User: The target is a plant invertase/pectin methylesterase inhibitor from Trifolieae: MVSDILQNATNTLNYIQVLVSQTKDLQLQRKLSICAETYIPLVKTVLPQAIDSINQKKYGLAAYSMVYIGKEIDSCNKQFSSSPLGDRTSFLHKLLDIAAAILKQLISG

The starting antibody Fv, numbered sequentially along each chain, is: VH: EVQLVESGGGLVQPGGSLRLSCAASGFTVSDYYIHWVRQAPGKGLEWVARIYTGYLIIRYADSVKGRFTISADTSKNTAYLQMNSLRAEDTAVYYCAKDLDGDGYYGMDVWGQGTLVTVSS VL: DIQMTQSPSSLSASVGDRVTITCRASQDVSYHGINLLAWYQQKPGKAPKLLIYWADSLHSGVPSRFSGSGSGTDFTLTISSLQPEDFATYYCQQSVRHLTTFGQGTKVEIK

In silico complex, binder last:
């Protein structure tokens, strides 16, 4: 469900904060800061708005949100040759795929 | 109450330096984007820089990049703008401002009173 | 960079008039179906005051005579019945892609 995506995206954003505070590698720190800037609006705006869209039965808007979130997550990961967020990103993609499938069925029914 | 108070403005010669302070109260500065916005006499608003201290996110306008440095001290709940290599065109009132919801996408809901920087021989 | 162009640069109006100010962005300012466009009011010697965010959402404490509309690149601030305290300069602002730009401002003067 989209609420689980919000929770996991929030946990990922909190993890980014921890990594930024712990690393002394300035290049890694900059890449993590770019990822934080990507995740902040997903957590604070996109995902809450998608939940609201579902509550209003606007399933097409919510489904579009799932695709867009996947693209934003990928854009963050592409900065790394070996992403420190890889496992979290993979799990979010699985949740996004499940949510998109459910929303697609709700549009059809 | 949520407030921002700027200080540190004054008269400085071209090539000089000033450090502006933006003291925050009623909220935790590291939870929000803090912006500097300036306004030259008789002119419009020009965004200068922003910081999100909690994630070390920093952005500058092209006009100040390399000369200005934005920072924050979370223990003092204060943001700073270090201005170096000042030019006559940097003459302006400098405001600090807080974004509404901490994602930078709503707009700036709390502004300080402004501090005047004059760069003149 | 996204350039923001306001029209008109200034206007003269009487108390009670309907006032319309436009703002055009050089690129789409939408983010995921949300227009990242704010409107501000500024009186001489004062800091700007947020009126509207997300193009059409009225900020807390702002009188209902203010409204915003538009999407994509074209946006409008409307004052339905101009009051004496509304004579000021108005700015639009976008915040897409981590950069913030203001329009050049529109001065609303007494006729």
């Amino acid at each position: 469900m989209v609420s689980d995506i919000l929770q996991n995206a929030t946990n990922t954003l909190n993890y980014i904060q921890v990594l930024v505070s712990q690393t002394k590698d300035l290049q890694l720190q900059r890449k993590l800061s770019i990822c934080a800037e990507t995740y902040i609006p997903l957590v604070k705006t996109v995902l809450p708005q998608a939940i609201d869209s579902i509550n209003q039965k606007k399933y097409g808007l919510a489904a579009y949100s799932m695709v867009y979130i996947g693209k934003e997550i990928d854009s963050c990961n592409k900065q790394f040759s070996s992403s420190p967020l890889g496992d979290r990103t993979s799990f979010l993609h699985k949740l996004l795929d499940i949510a998109a499938a459910i929303l697609k069925q709700l549009i059809s029914g | 109450e949520v407030q921002l108070v700027e200080s540190g403005g004054g008269l400085v010669q071209p090539g000089g330096s000033l450090r502006l302070s933006c003291a925050a109260s009623g909220f935790t500065v590291s939870d929000y984007y803090i912006h500097w916005v300036r306004q030259a006499p008789g002119k419009g608003l020009e965004w200068v820089a922003r910081i999100y201290t909690g994630y070390l996110i920093i952005r500058y306008a092209d006009s100040v990049k390399g000369r200005f440095t934005i920072s924050a001290d979370t223990s003092k709940n204060t943001a700073y703008l270090q201005m170096n290599s000042l030019r006559a065109e940097d003459t302006a009132v400098y405001y600090c401002a807080k974004d509404l919801d901490g994602d930078g996408y709503y707009g700036m809901d709390v502004w300080g009173q402004g501090t005047l920087v004059t760069v003149s021989s | 960079d996204i350039q923001m162009t306001q029209s008109p640069s200034s206007l003269s109006a009487s108390v009670g008039d309907r006032v319309t100010i436009t703002c055009r962005a050089s690129q789409d300012v939408s983010y995921h179906g949300i227009n990242l466009l704010a409107w501000y009011q500024q009186k001489p010697g004062k800091a700007p005051k947020l009126l509207i965010y997300w193009a059409d959402s009225l900020h807390s404490g702002v009188p209902s005579r203010f409204s915003g509309s538009g999407s994509g690149t074209d946006f409008t601030l409307t004052i339905s019945s101009l009051q004496p305290e509304d004579f000021a300069t108005y700015y639009c602002q976008q915040s897409v892609r981590h950069l913030t730009t203001f329009g050049q401002g529109t001065k609303v003067e007494i006729k």

Reply: All structures and binding effects here are computed predictions, not measurements.

User: How does heavy-chain R50K with light-chain H98N fare against the starting design?

Reply: It is predicted to fare about equally. Heavy-chain Lys50 keeps arginine's salt bridge to target Glu37, suggesting either positive side chain serves. Light-chain Asn98 only grazes that glutamate, where histidine packed against it, and some light-chain contacts elsewhere disappear. The start remains the working design.

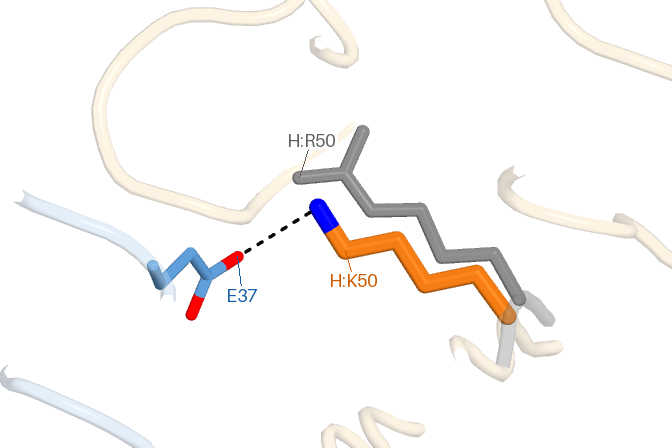
Heavy-chain R50K with target Glu37, showing the old side chain in gray, the new in orange and the target in blue. Throughout, dashed lines are the polar contacts of just the one model drawn; a bond that most other predictions lack is treated as absent in the text.

User: Does heavy-chain I57R with light-chain H32Y make a better binder?

Reply: No, a far poorer predicted binder, with no reliable placement. Heavy-chain Ile57 lay against target Ser33, Ala36 and Glu37, while light-chain His32 nestled among target Val46, Tyr64 and Tyr68 and hydrogen-bonded to Ser65. Either larger replacement could crowd its site.

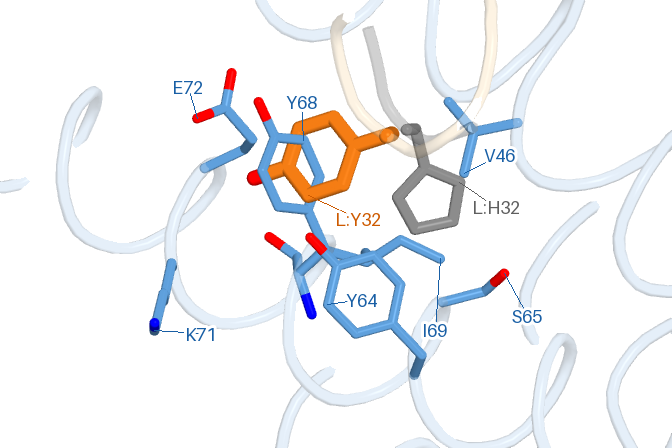
Light-chain H32Y with target Val46, Tyr64, Ser65 and Tyr68.

User: Does heavy-chain L56Q plus D103H gain or lose affinity?

Reply: It loses much predicted affinity, and its pose is uncertain. Heavy-chain Leu56 touched target Val20 and Gln29, while heavy-chain Asp103 met target Lys44 and hydrogen-bonded to Thr45. Making the first site polar or removing the negative charge beside lysine might be responsible.

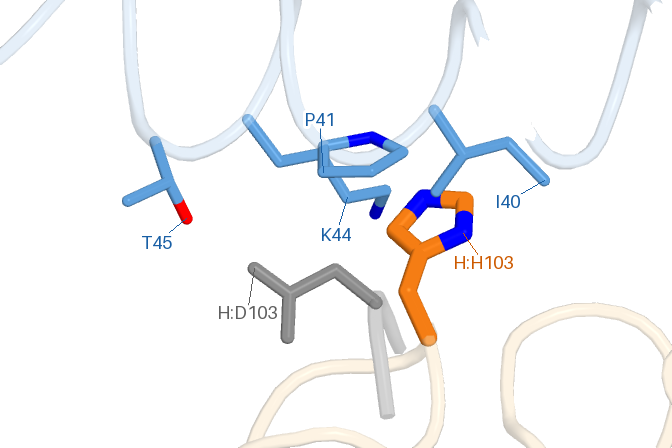
Heavy-chain D103H with target Lys44 and Thr45.

User: Would heavy-chain I57Y alone bind better or worse?

Reply: Far worse, by prediction, with no dependable pose. Isoleucine fits against the target helix at Ser33, Ala36 and Glu37, where an aromatic ring probably lacks room. The earlier arginine design is consistent with a size limit.

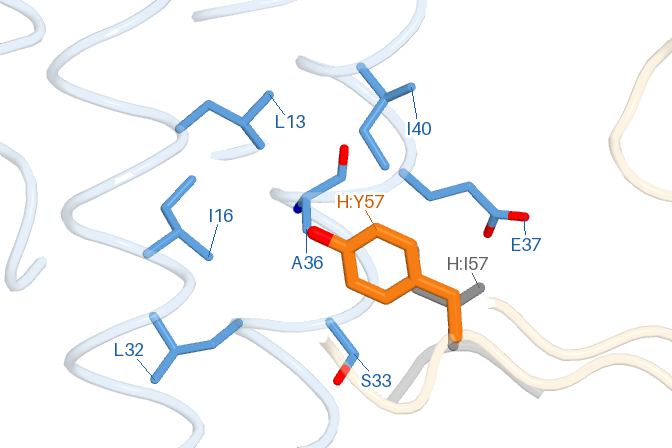
Heavy-chain I57Y with target Ser33, Ala36 and Glu37.

User: Is light-chain S57K affinity-enhancing, affinity-reducing or neutral?

Reply: Affinity-enhancing, as modelled. Neither serine nor lysine steadily touches the target. Heavy-chain Asp103 gains contact with target Pro41, while the light chain loses packing against target Tyr64 and Tyr68, so the contacts offer no clear explanation. S57K joins the working design.

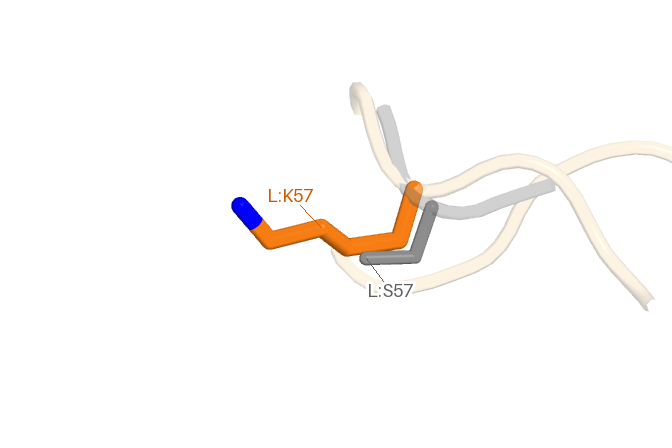
Light-chain S57K, with no target residue near enough to draw.

User: How does heavy-chain L56V fare against that design?

Reply: It fares far worse in prediction and cannot be placed reliably. Leucine reached target Val20 and Gln29 while its backbone bonded to Ser33. Valine is shorter and branches nearer the backbone, so it may miss that patch despite being hydrophobic.

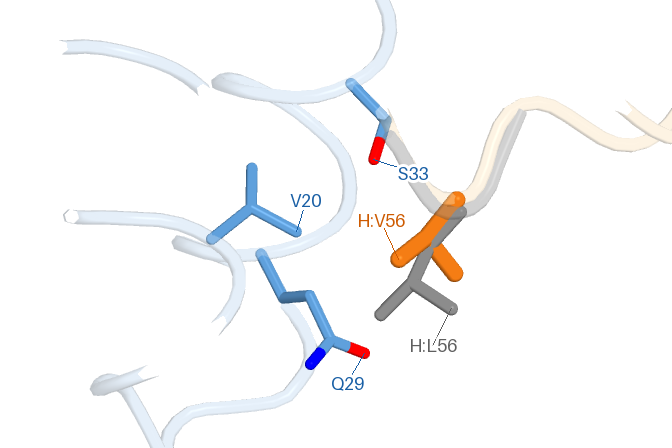
Heavy-chain L56V with target Val20, Gln29 and Ser33.

User: Is the design with heavy-chain Y55R and Y106H a better binder?

Reply: No, it is expected to be much poorer. Heavy-chain Tyr55 covered target Leu13, Gln17, Ala36 and Ile40; arginine instead hydrogen-bonds to target Val20, Thr23 and Gln29. Heavy-chain position 106 merely brushes target Thr45 either way. Losing the ring from a largely hydrophobic patch is a plausible cause, though the mutations are not separated.

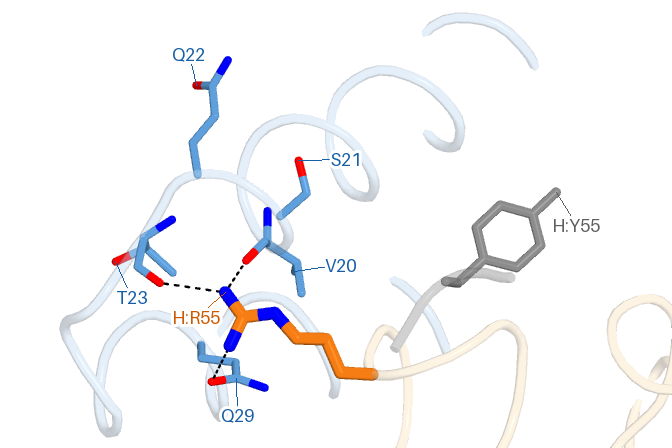
Heavy-chain Y55R with target Val20, Thr23 and Gln29.

User: Does heavy-chain Y55F plus G102S gain or lose affinity?

Reply: It loses predicted affinity heavily, leaving no trustworthy pose. Phenylalanine keeps the ring but lacks the hydroxyl, and serine adds a side chain where glycine skimmed target Ile40 and Lys44. The hydroxyl may matter, or the loop may need glycine's smallness and flexibility.

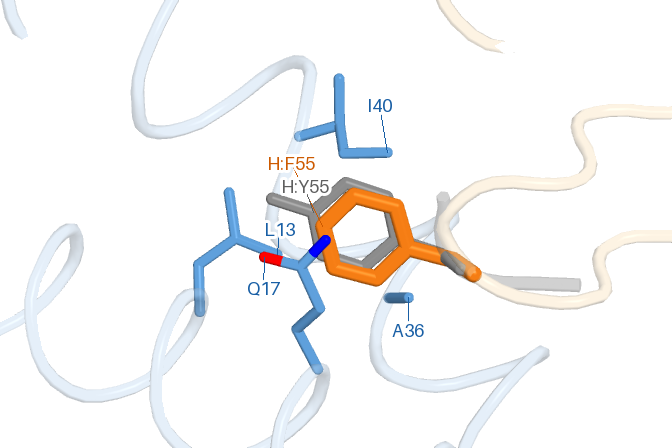
Heavy-chain Y55F with target Leu13, Gln17, Ala36 and Ile40.

User: Would heavy-chain Y105D with Y106P bind better or worse?

Reply: Much worse, as computed, and its placement is unresolved. Heavy-chain Tyr105 rested on target Pro41, and its neighbor grazed target Thr45. Aspartate would bring charge to a nonpolar contact, while proline could distort the loop.

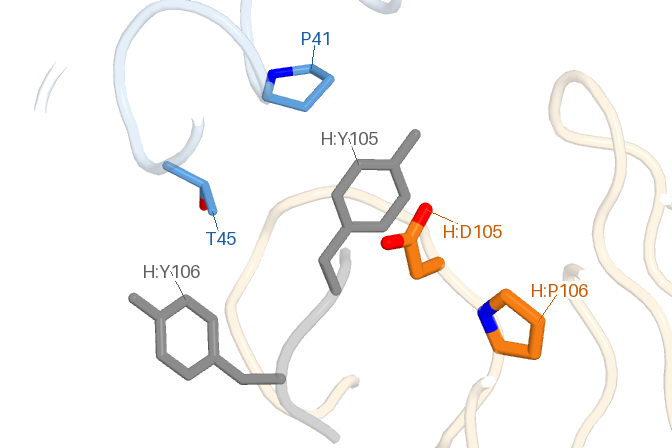
Heavy-chain Y105D and Y106P with target Pro41 and Thr45.

User: How would you classify heavy-chain R50G with light-chain W54E?

Reply: Strongly affinity-reducing in prediction, without a convincing pose. Glycine cannot form arginine's salt bridge to target Glu37, and glutamate lacks the broad face that tryptophan laid against target Thr45 and Gln49. Either loss could matter.

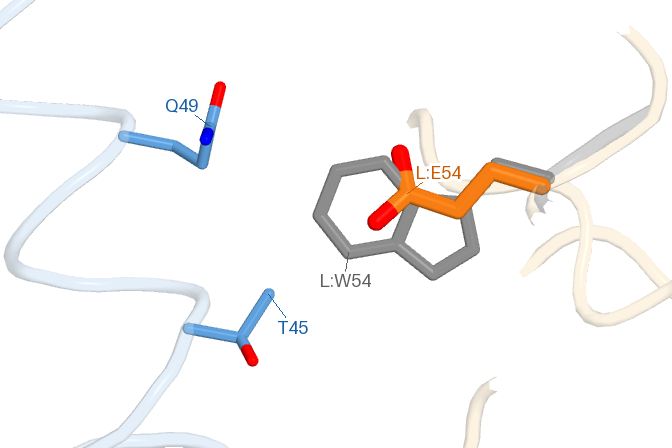
Light-chain W54E with target Thr45 and Gln49.

User: How does heavy-chain D101L fare?

Reply: It is predicted to fare far worse. The aspartate's backbone hydrogen-bonded to target Lys44. With leucine the binder shifts, bringing this position against target Leu61 and Tyr64, and heavy-chain Asp103 loses target Pro41, Lys44 and Thr45. A hydrophobic residue here seems to disfavor the original arrangement.

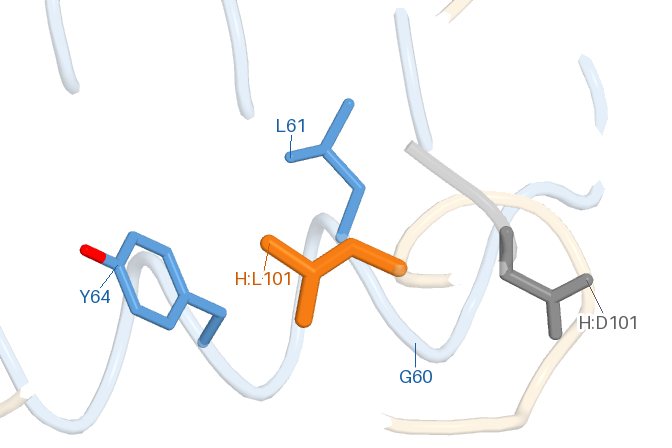
Heavy-chain D101L with target Gly60, Leu61 and Tyr64.

User: Does heavy-chain D101N with light-chain S30I make a better binder?

Reply: Yes, a far better predicted binder. Heavy-chain Asn101 keeps the bond to target Lys44 and adds another to that residue's backbone, plausibly because an amide can donate hydrogen bonds as aspartate cannot. Light-chain position 30 has no steady contact before or after, though light-chain Tyr31 regains target Tyr68. The credit cannot be divided, and both mutations enter the working design.

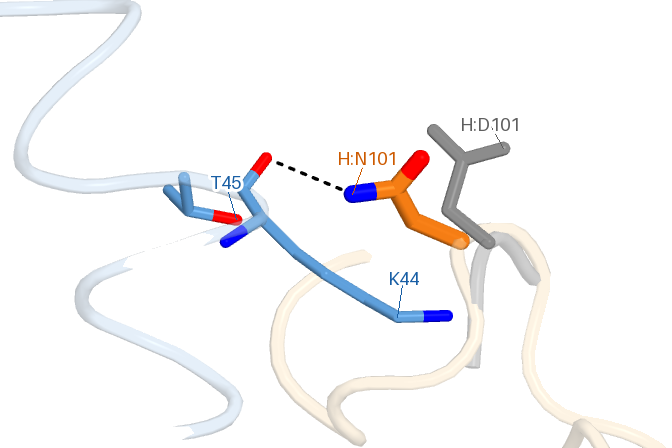
Heavy-chain D101N with target Lys44 and Thr45.

User: Does heavy-chain Y105I plus M108L gain or lose affinity?

Reply: It gains predicted affinity. Heavy-chain Ile105 keeps tyrosine's contact with target Pro41 and adds Thr45, while heavy-chain position 108 makes no lasting contact either way. Light-chain Tyr31 and His32 pick up target Pro41 and Leu42 respectively, although heavy-chain Asn101 loses its extra bond. Isoleucine may fit the helix more snugly, or leucine may help indirectly. Both carry forward.

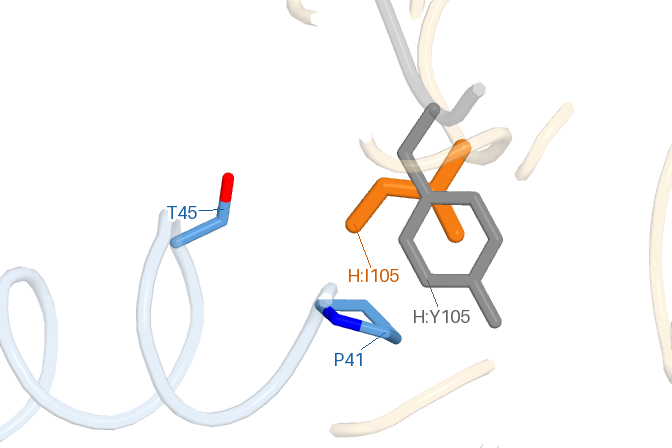
Heavy-chain Y105I with target Pro41 and Thr45.

User: Would heavy-chain I105L bind better or worse?

Reply: Neither; modelled binding is about the same. Leucine also contacts target Pro41 and Thr45, suggesting that this hydrophobic site tolerates either branching pattern. The working design keeps isoleucine.

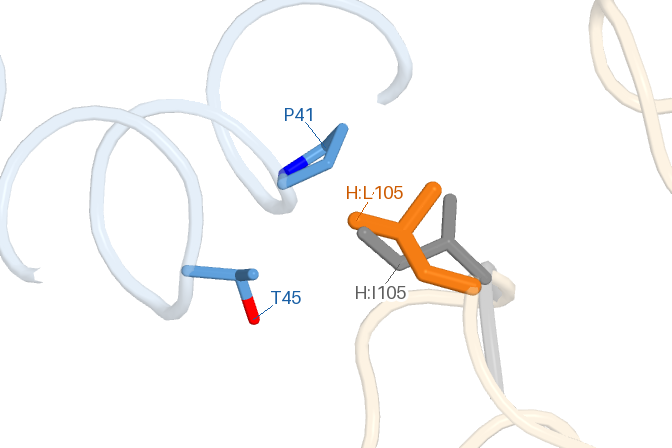
Heavy-chain I105L with target Pro41 and Thr45.

User: Is heavy-chain Y33K plus D103E enhancing, reducing or neutral?

Reply: Affinity-reducing, by prediction. Lysine forms a salt bridge with target Glu37, which tyrosine hardly reached. Glutamate retains aspartate's contacts with target Pro41, Lys44 and Thr45 but loses Ile40. Heavy-chain Tyr55 and Leu56 also lose their backbone bonds to target Ser33, and these losses may outweigh the new bridge.

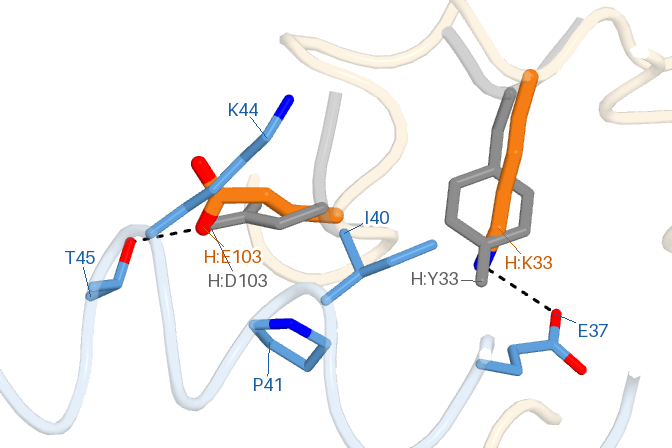
Heavy-chain Y33K and D103E with target Glu37, Ile40, Lys44 and Thr45.

User: How does heavy-chain Y52I with light-chain Y31N fare?

Reply: It fares far worse, as computed. Heavy-chain Tyr52 leaned on target Ile40, whereas isoleucine makes no steady contact. Light-chain Tyr31 covered target Pro41 and Val46, whereas asparagine just brushes target Glu72. The smaller residues probably cannot span these gaps.

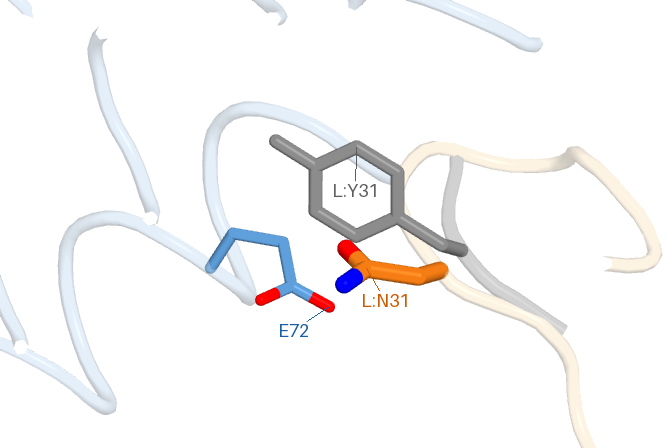
Light-chain Y31N with target Glu72.

User: Does heavy-chain G54H with light-chain Y31I make a better binder?

Reply: No, it is predicted to be poorer. Histidine keeps glycine's backbone bond to target Gln17 and adds packing there, but isoleucine loses tyrosine's hold on target Pro41 and Val46. Both heavy-chain backbone bonds to target Ser33 also vanish. Hydrophobicity alone may not replace the ring, though histidine could share the blame.

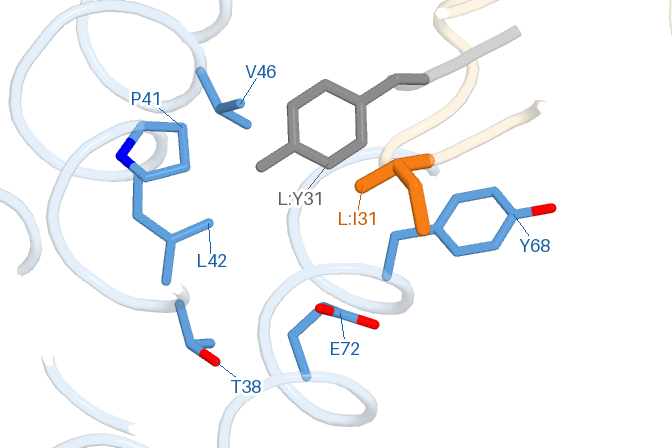
Light-chain Y31I with target Pro41, Val46 and Tyr68.

User: Which design is best overall?

Reply: The one carrying heavy-chain D101N, Y105I and M108L with light-chain S30I and S57K. It has a confidently modelled interface and is predicted to bind far better than the start: VH: EVQLVESGGGLVQPGGSLRLSCAASGFTVSDYYIHWVRQAPGKGLEWVARIYTGYLIIRYADSVKGRFTISADTSKNTAYLQMNSLRAEDTAVYYCAKDLNGDGIYGLDVWGQGTLVTVSS VL: DIQMTQSPSSLSASVGDRVTITCRASQDVIYHGINLLAWYQQKPGKAPKLLIYWADKLHSGVPSRFSGSGSGTDFTLTISSLQPEDFATYYCQQSVRHLTTFGQGTKVEIK

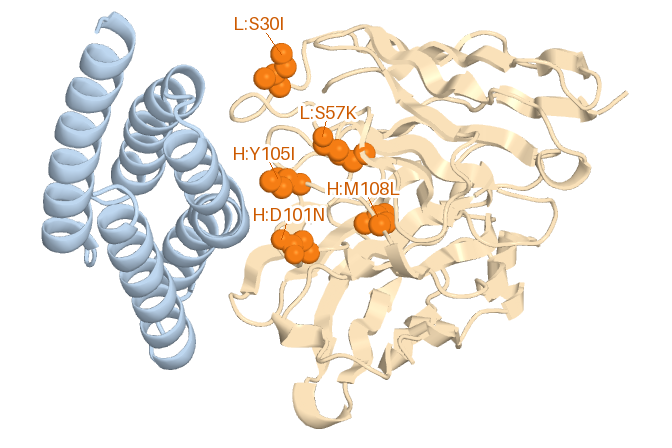
The final complex, with the target pale blue, the binder pale orange and mutated side chains as orange spheres.

User: What does this target want from a binder?

Reply: The predictions favor closely fitted hydrophobic side chains along its helices. On the heavy chain, that means tyrosines at 52 and 55 around target Ile40, leucine at 56, isoleucine at 57, and isoleucine or leucine at 105 over target Pro41. On the light chain, the rings of Tyr31, His32 and Trp54 cover the area around target Thr45, Val46 and Ser65.

They also favor positive heavy-chain residues at 50 and 59 for target Glu37, polar heavy-chain Asn101 and Asp103 beside target Lys44, and intact backbone bonds to target Ser33.

Single mutations argue against a bulky ring at heavy-chain 57, a shorter side chain at 56 and a hydrophobic one at 101. Paired mutations suggest, less certainly, avoiding the loss of the rings at heavy-chain 52 and 55 and light-chain 31 and 54.